# Fitting a minibinder to a *Leptospira levettii* response regulator

A surface that mixes greasy and charged side chains poses two chemical problems at once. A binder must cover the hydrocarbon to shield it from water, yet avoid burying the neighbouring charges without partners. The site studied here, formed by helices and loops of a response regulator from *Leptospira levettii*, was such a surface, and the binder was a helical miniprotein of 78 residues.

Target sequence, possibly one domain of the protein: MIPEENRFVIQKNSSNQRKNKTILVVDDNELNLKVAFQFIRKCGFECQLASNGKEALQIVSKEKISLVLMDLQMPDWDGFVTTEKIRASGIFTPIIALTADVSIDVSNHVKRSGFLDIIHKPFLPEDLVNKIELYAE

Starting binder sequence: QRKPASQMTPKERRLASLDKLRFETGSRMLPRKLRREAEAAFARGDIAEVRRVLRSGRPSVRDYAEIADRVYDEIANN

The predicted pose of the binder on its target:
């Protein structure tokens, strides 16, 4: 007996829209990168990783990136410096800040910098996906 | 007994860091009672209990726990 009924129901497939969108995660902690990569890919997005600000600038300059998730606390170029460098290069890819610092001073700094929004670490998976859906171009 | 970081191999440090990341992220997604259980388990170094408590959470917490387990296995096997 050959059980080969291969009929497909046409699915509403938000993953087709997601496959065209590449998310760049910038974080100097390799474990943060690995976990974010697996989660973003599971959600159907393409994902690229940068471990520092200089690498992030190179990637957004050469690749079509729909959204950047930018860790604020990195050595050399922190997230603020990195974002400034990206904007000074004439690149206006959406950037969301990531931070463990909940102080009003950091929040105010993010608001007057080139960020669209902020996610506080440790982030909830639902918050991450919602922000990606809201801002990714 | 948990080794101090200076006596861990690089792989052991990565796995311990992942267990800490999993706890910090996962416990935030738990109701207060389960969060306290996870906190107590983590404080005594009982990582298996932390994993069990995270898996007793809602679907999004279980999805996160499964992703963290996958990353753990990748590191442990390489």
């Amino acid at each position: 007996m050959i059980p080969e009924e291969n009929r497909f129901v046409i699915q509403k497939n938000s993953s087709n829209q997601r496959k065209n969108k590449t998310i760049l995660v910038v974080d100097d902690n390799e474990l943060n990168l690995k976990v974010a990569f697996q989660f973003i890919r599971k959600c159907g997005f393409e994902c690229q990783l940068a471990s520092n600000g200089k690498e992030a600038l190179q990637i957004v300059s050469k690749e079509k990136i729909s959204l950047v998730l930018m860790d604020l606390q990195m050595p050399d170029w922190d997230g603020f410096v990195t974002t400034e460098k990206i904007r000074a290069s004439g690149i206006f890819t959406p950037i969301i800040a990531l931070t463990a610092d909940v102080s009003i001073d950091v929040s105010n700094h993010v608001k007057r910098s080139g960020f669209l929004d902020i996610i506080h670490k440790p982030f909830l998976p639902e918050d991450l996906v919602n922000k990606i859906e809201l801002y990714a171009e | 007994q948990r080794k101090p970081a200076s006596q861990m191999t690089p792989k052991e440090r990565r796995l311990a860091s992942l267990d800490k990341l999993r706890f910090e992220t996962g416990s935030r997604m738990l109701p207060r009672k389960l969060r306290r259980e996870a906190e107590a388990a983590f404080a005594r170094g009982d990582i298996a209990e932390v994993r069990r408590v995270l898996r007793s959470g809602r679907p999004s917490v279980r999805d996160y726990a499964e992703i963290a387990d996958r990353v753990y296995d990748e590191i442990a096997n390489n």

All structures and shifts in binding came from a model's predictions for each variant; none was measured. Each round altered the parent sequence, meaning the best design up to that point, and was judged against it. Changes always refer to binder residues.

## Round 1: E24K

The change E24K reversed a charge on the binder's first helix. The starting design could not be placed reliably on the target, so Glu24 had no assignable contacts. Predicted binding stayed about the same, and the parent sequence was kept. Lys24 found no lasting partner, which may explain why the reversal mattered so little.

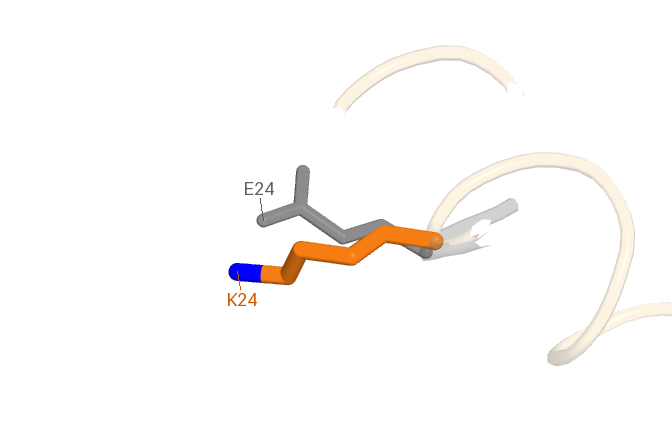
E24K, with no target residue near enough to draw; in the close-ups, old side chains are gray, new ones orange and target residues blue. The close-ups each come from a single predicted structure, whose polar contacts are dashed; the text goes by what most predictions agree on, which may be fewer bonds.

## Round 2: R14F

Arg14, also on the first helix and without known contacts, became an aromatic phenylalanine. The variant was predicted to bind more weakly and was dropped. Its placement remained uncertain, leaving no structural explanation.

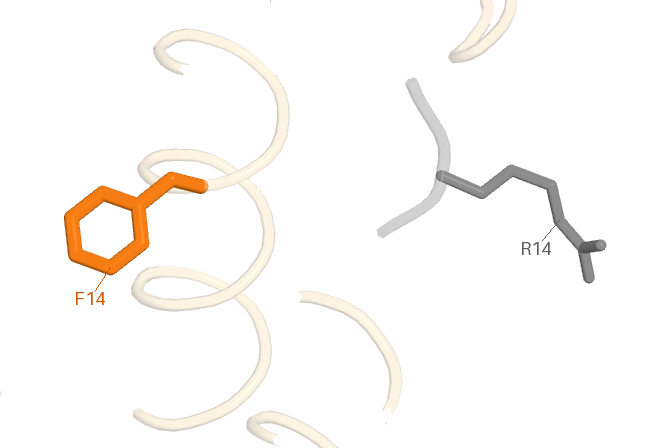
R14F, with the old binder laid onto the new pose and no target residue within drawing range.

## Round 3: R14K

Lysine was tried at the same position, keeping the positive charge of Arg14 but not its guanidinium group. The modelled interaction got weaker, and arginine stayed. With the pose still unsettled, the result only hinted that charge alone was insufficient.

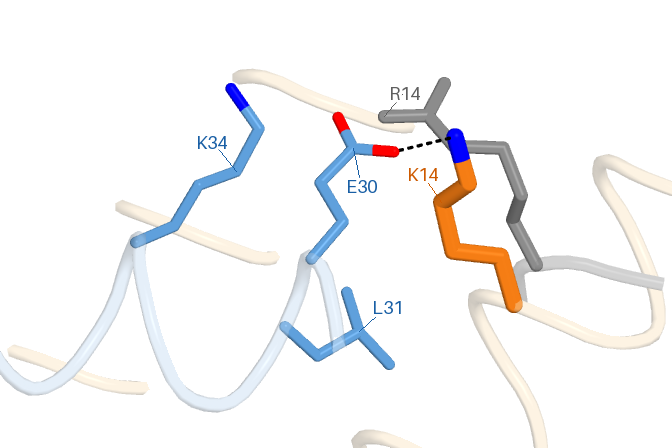
R14K, shown with target Glu30, Leu31 and Lys34.

## Round 4: D63G

D63G removed the side chain of Asp63, on the fourth helix, whose partners were likewise unknown. This design was expected to be a weaker binder and was set aside. It had no dependable pose either, although glycine's tendency to loosen helices offered a possible reason.

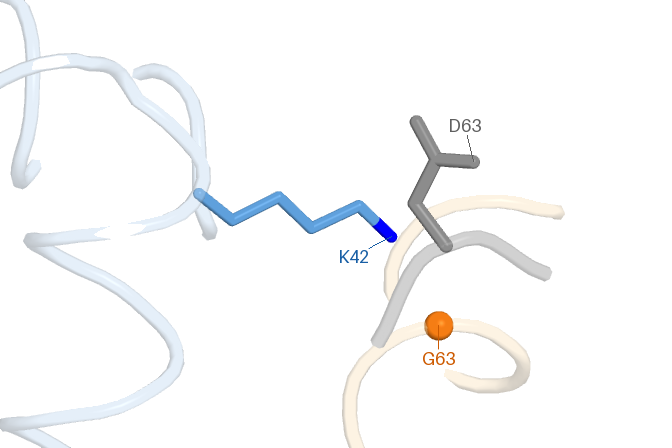
D63G, shown with target Lys42.

## Round 5: S17A and A68Y

Ser17 on the first helix became alanine, while Ala68 on the fourth became tyrosine; neither old residue had established contacts. Together they were predicted to bind far more tightly, and both entered the parent sequence.

The binder now had a defined position, with Ala17 grazing target Leu31 and Tyr68 resting on target Val35. Alanine favors helices, and a tyrosine ring can cover exposed hydrocarbon, so either or both could have helped.

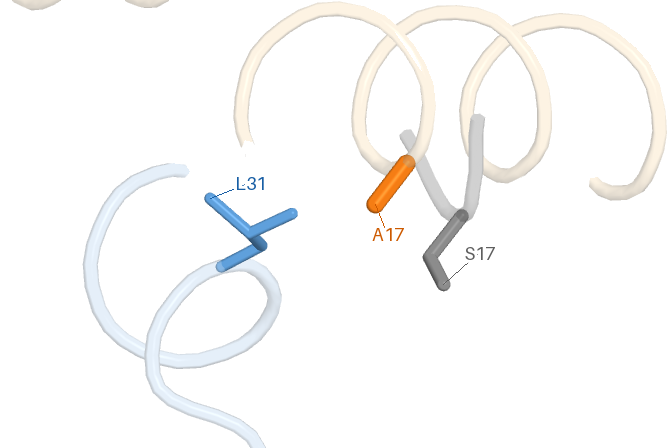
S17A, one of the paired changes, shown with target Leu31.

## Round 6: E74D

Glu74, on the fourth helix, lightly touched target Lys34 and Gln38 before being shortened to aspartate. The modelled interaction was essentially unchanged, and glutamate was retained. Asp74 brushed only Lys34, suggesting that the faint contact with Gln38 counted for little in this parent sequence.

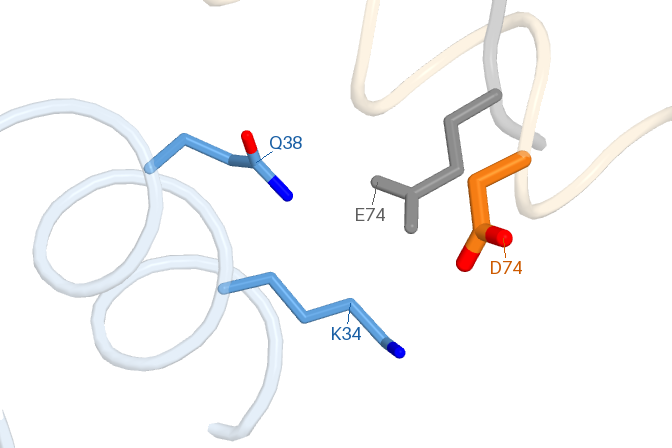
E74D, shown with target Lys34 and Gln38.

## Round 7: I75M

The neighbouring Ile75, which lay against target Lys34, was exchanged for methionine. Weaker binding was predicted, so the change was discarded. Met75 reached target Leu31 as well as Lys34, and the contacts therefore did not explain the decline. A flexible chain may have fitted less well than the branched one.

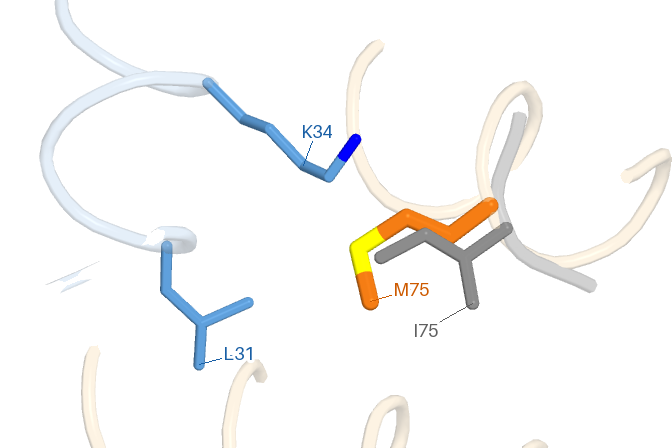
I75M, shown with target Leu31 and Lys34.

## Round 8: A65M

Ala65, a fourth-helix residue with no persistent target contact, also became methionine. The modelled interaction got much stronger, and Met65 joined the parent sequence. It made no persistent contact either, so any benefit was presumably indirect, perhaps through better packing within the binder.

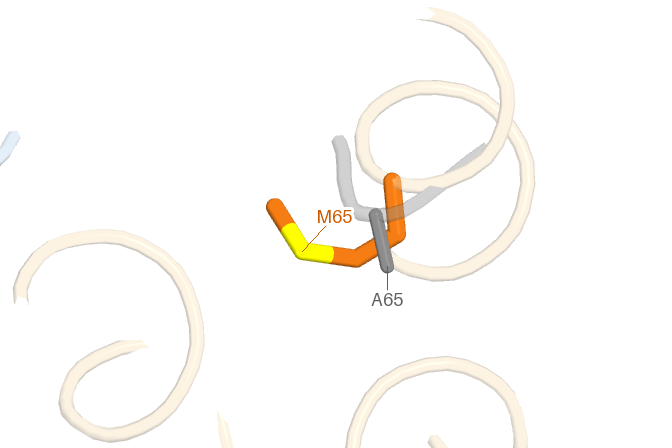
A65M, with no target residue close enough to appear.

## Round 9: Y68L

Y68L put an aliphatic side chain in place of the ring that rested on target Val35. The result was expected to be a much weaker binder, and Tyr68 was kept.

Leu68 still met Val35. Elsewhere, binder Arg28 gained a hydrogen bond to the backbone of target Pro122, and binder Tyr64 gained contact with target Phe123. These additions did not account for the loss, but tyrosine's size or shape may have seated the helix better.

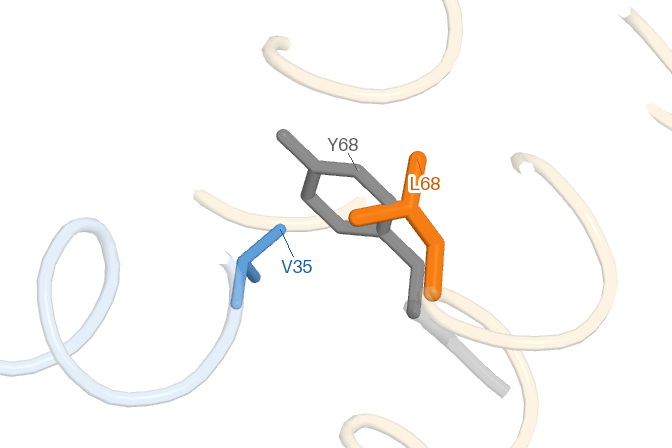
Y68L, shown with target Val35.

## Round 10: L18F

On the first helix, Leu18 lay against target Leu31 and was enlarged to phenylalanine. The variant was predicted to bind more weakly and went no further. Phe18 touched both Leu31 and Val35 of the target, so wider contact brought no advantage; the rigid ring may have been awkward to accommodate.

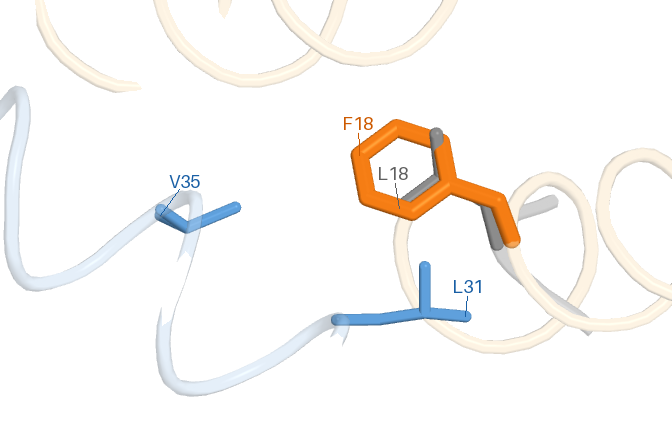
L18F, shown with target Leu31 and Val35.

## Round 11: R14W

Arg14 by now formed a salt bridge with target Glu30, while lying near the like charge of target Lys34. Tryptophan was substituted for it. The modelled interaction weakened sharply, and the parent sequence stood.

Trp14 lay across Glu30, Leu31 and Lys34 but could not form the ion pair, which was apparently worth more than relief from repulsion. Since lysine had also fared worse, albeit in the starting design, arginine's reach and hydrogen-bonding geometry may have mattered alongside its charge.

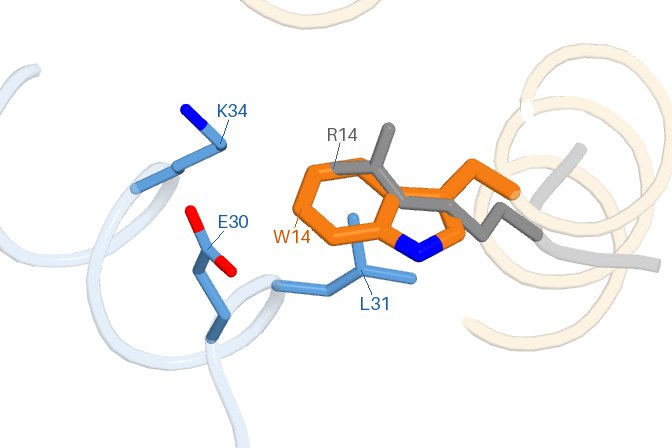
R14W, shown with target Glu30, Leu31 and Lys34.

## Round 12: L18A and Y64F

Leu18, in contact with target Leu31, was trimmed to alanine. At the same time Tyr64, which covered target Val35, Phe39 and Pro125 from the fourth helix, lost its hydroxyl to become phenylalanine. The double variant was expected to be a weaker binder, and neither change was kept.

Ala18 still touched Leu31, while Phe64 retained Phe39 and Pro125 but lost Val35. Thinner packing at either position could have been responsible.

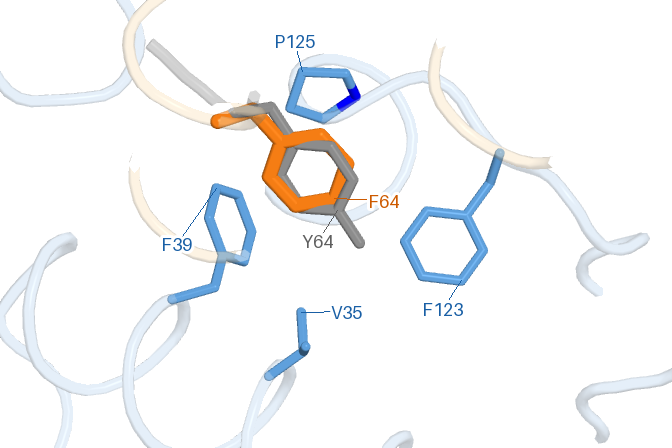
Y64F, one of the paired changes, shown with target Val35, Phe39, Phe123 and Pro125.

## Round 13: R28Y and Y68H

Arg28, which leaned on target Pro122 from the first helix, became tyrosine, and Tyr68, over target Val35, became histidine. Predicted binding fell steeply, and the pair was rejected. The model could no longer place the binder confidently. A smaller, more polar residue at position 68 was a plausible cause, given round 9, but its effect could not be separated from that of losing Arg28.

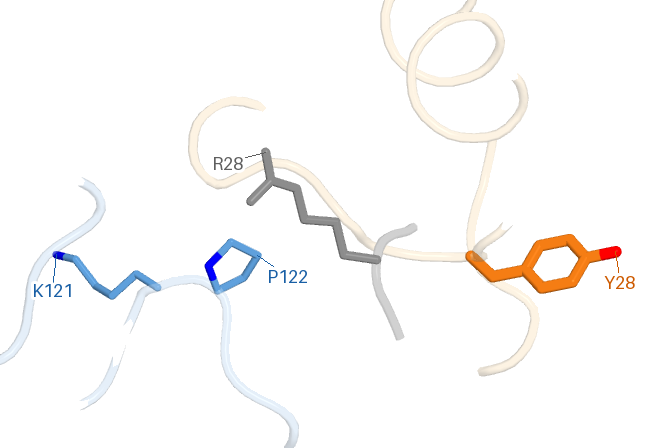
R28Y, with the variant laid onto the earlier design's pose beside target Lys121 and Pro122.

## Round 14: Y64N

Tyr64 was changed alone, with a small polar asparagine replacing the ring that spanned target Val35, Phe39 and Pro125. The modelled interaction got weaker, so tyrosine remained. Asn64 only skimmed Pro125, and binder Ser60 lost its hydrogen bond to target Glu126. The ring probably both covered this hydrophobic patch and steadied the adjacent polar contact.

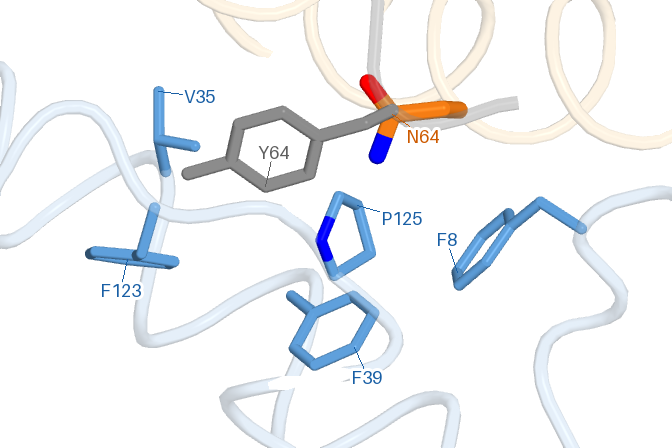
Y64N, shown with target Phe8, Val35, Phe39, Phe123 and Pro125.

## Round 15: M29R

Met29, on the first helix, nestled against target Leu124 and Pro125 and was replaced with arginine. The variant was predicted to bind far more weakly and was abandoned. No reliable pose survived, consistent with the cost of pushing a charge against nonpolar side chains.

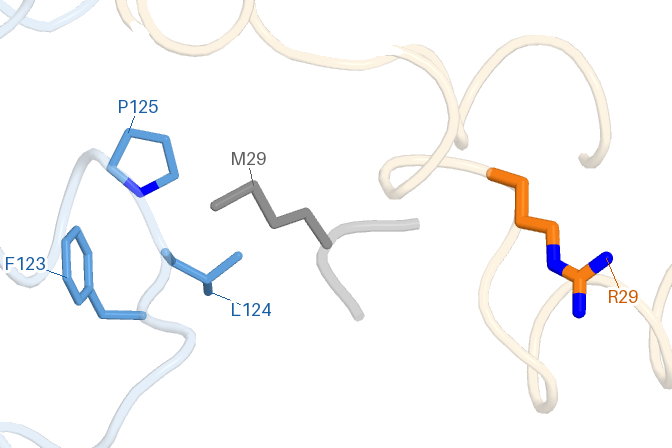
M29R, with the variant laid onto the earlier design's pose beside target Phe123, Leu124 and Pro125.

## Round 16: I47R

Arginine was next introduced at Ile47, a third-helix residue that did not regularly touch the target. A much weaker binder was expected from this change, and Ile47 was retained. The pose again became uncertain. No lost contact at this position explained that, though isoleucine may have supported the binder's own fold.

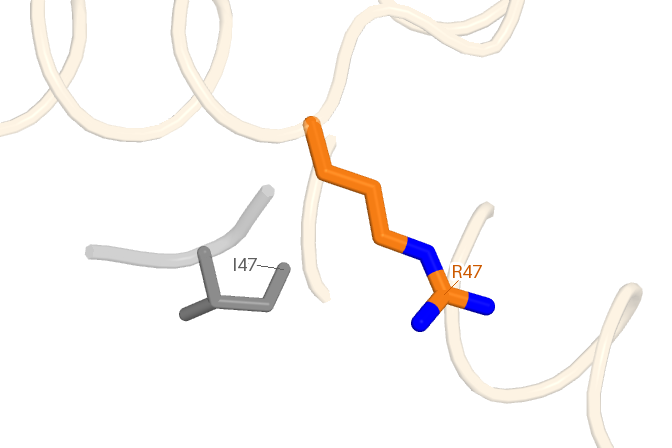
I47R, with the variant laid onto the earlier design's pose and no target residue near enough to draw.

## Round 17: E74S

In the current parent sequence, Glu74 formed a hydrogen bond with target Gln38. E74S shortened it and removed its charge. The modelled interaction became far weaker, and the change was not adopted.

Ser74 made no steady contact, and binder Arg58 and Ser60 lost their respective salt bridge and hydrogen bond to target Glu126. This suggested that an acidic residue here helped hold the whole helix in position. Aspartate had been tolerated, though in an earlier parent sequence.

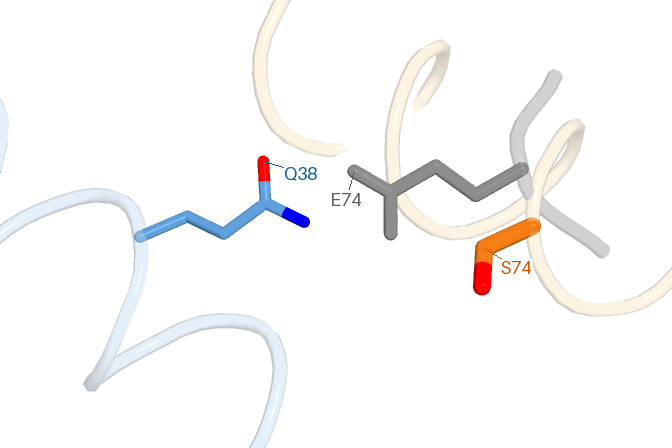
E74S, shown with target Gln38.

## Round 18: D63L

Asp63, now lying against target Phe8, was exchanged for the similarly sized but nonpolar leucine. The design was predicted to bind more weakly, and aspartate stayed. Leu63 did not keep hold of the target, although binder Val71 gained contact with target Gln38. As glycine had also done worse, aspartate may have served a local structural role, such as stabilizing the early part of its helix.

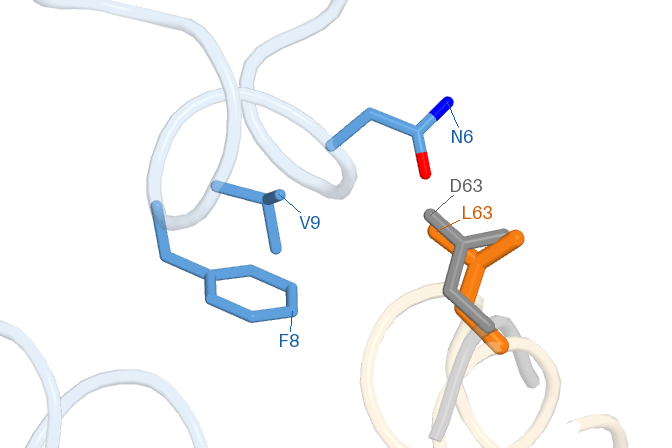
D63L, shown with target Asn6, Phe8 and Val9.

## Round 19: R70I

Arg70, on the fourth helix, held its positive charge close to target Lys42 and was changed to isoleucine. The modelled interaction got stronger, and Ile70 was carried forward. It settled against target Gln38, while binder Ile67 gained contact with Lys42. Removing the repulsion probably let the helix pack against the hydrocarbon portions of these polar side chains.

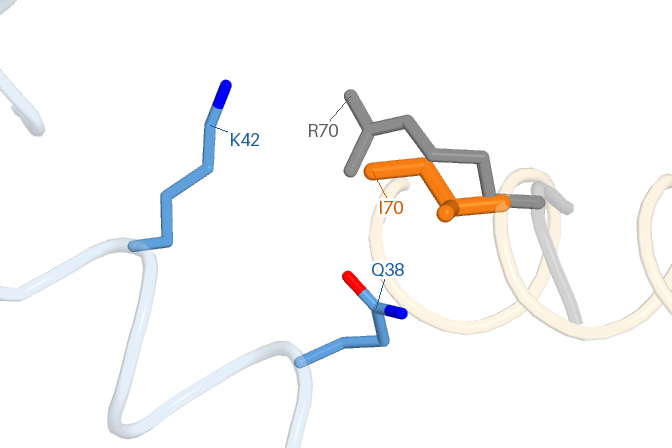
R70I, shown with target Gln38 and Lys42.

## The resulting design

The best design combined S17A, A65M, A68Y and R70I. It had a confidently modelled interface and was predicted to bind far more tightly than the starting design.

Final binder sequence: QRKPASQMTPKERRLAALDKLRFETGSRMLPRKLRREAEAAFARGDIAEVRRVLRSGRPSVRDYMEIYDIVYDEIANN

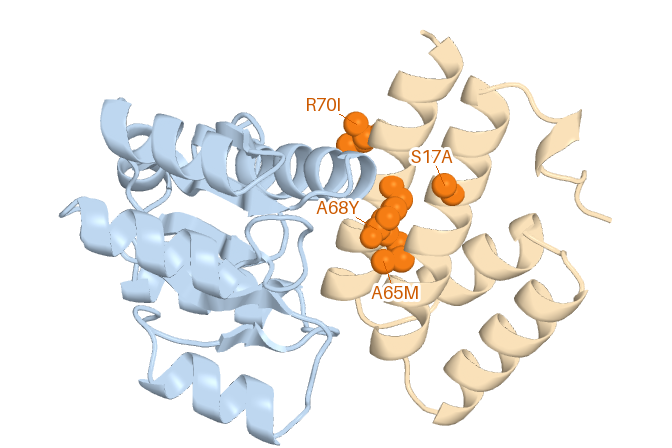
The whole final complex, with the target pale blue, the binder pale orange and side chains that differ from the start as orange spheres.

## What this target wants from a binder

The predictions favored a hydrophobic centre, supplied mainly by the binder's fourth helix. Tyrosine was preferred at position 64, over target Phe39 and Pro125, and at position 68, over target Val35. Binder Ile67 and Val71 extended this packing along the target helix from Lys34 to Lys42, although neither was varied. On the first helix, the likewise untested Leu21 covered target Leu31, while Met29 and Arg28 met target Pro125 and Pro122, respectively.

Around that centre, the model favored matched polar partners: binder Arg14 with target Glu30, binder Glu74 with target Gln38, and binder Arg58 and Ser60 with target Glu126. Aspartate was preferred at binder position 63, beside target Phe8 and Val9, and uncharged isoleucine at position 70, near target Lys42. Away from the interface, Met65 and Ile47 were also favored, possibly as support for the fold.

The predictions argued against arginine at binder positions 29, 47 and 70, against shrinking either tyrosine, and against giving up Arg14 or the acidic group at position 74. Nor did they reward extra contact for its own sake, since Phe18 and Met75 each touched more of the target yet were expected to bind it more weakly.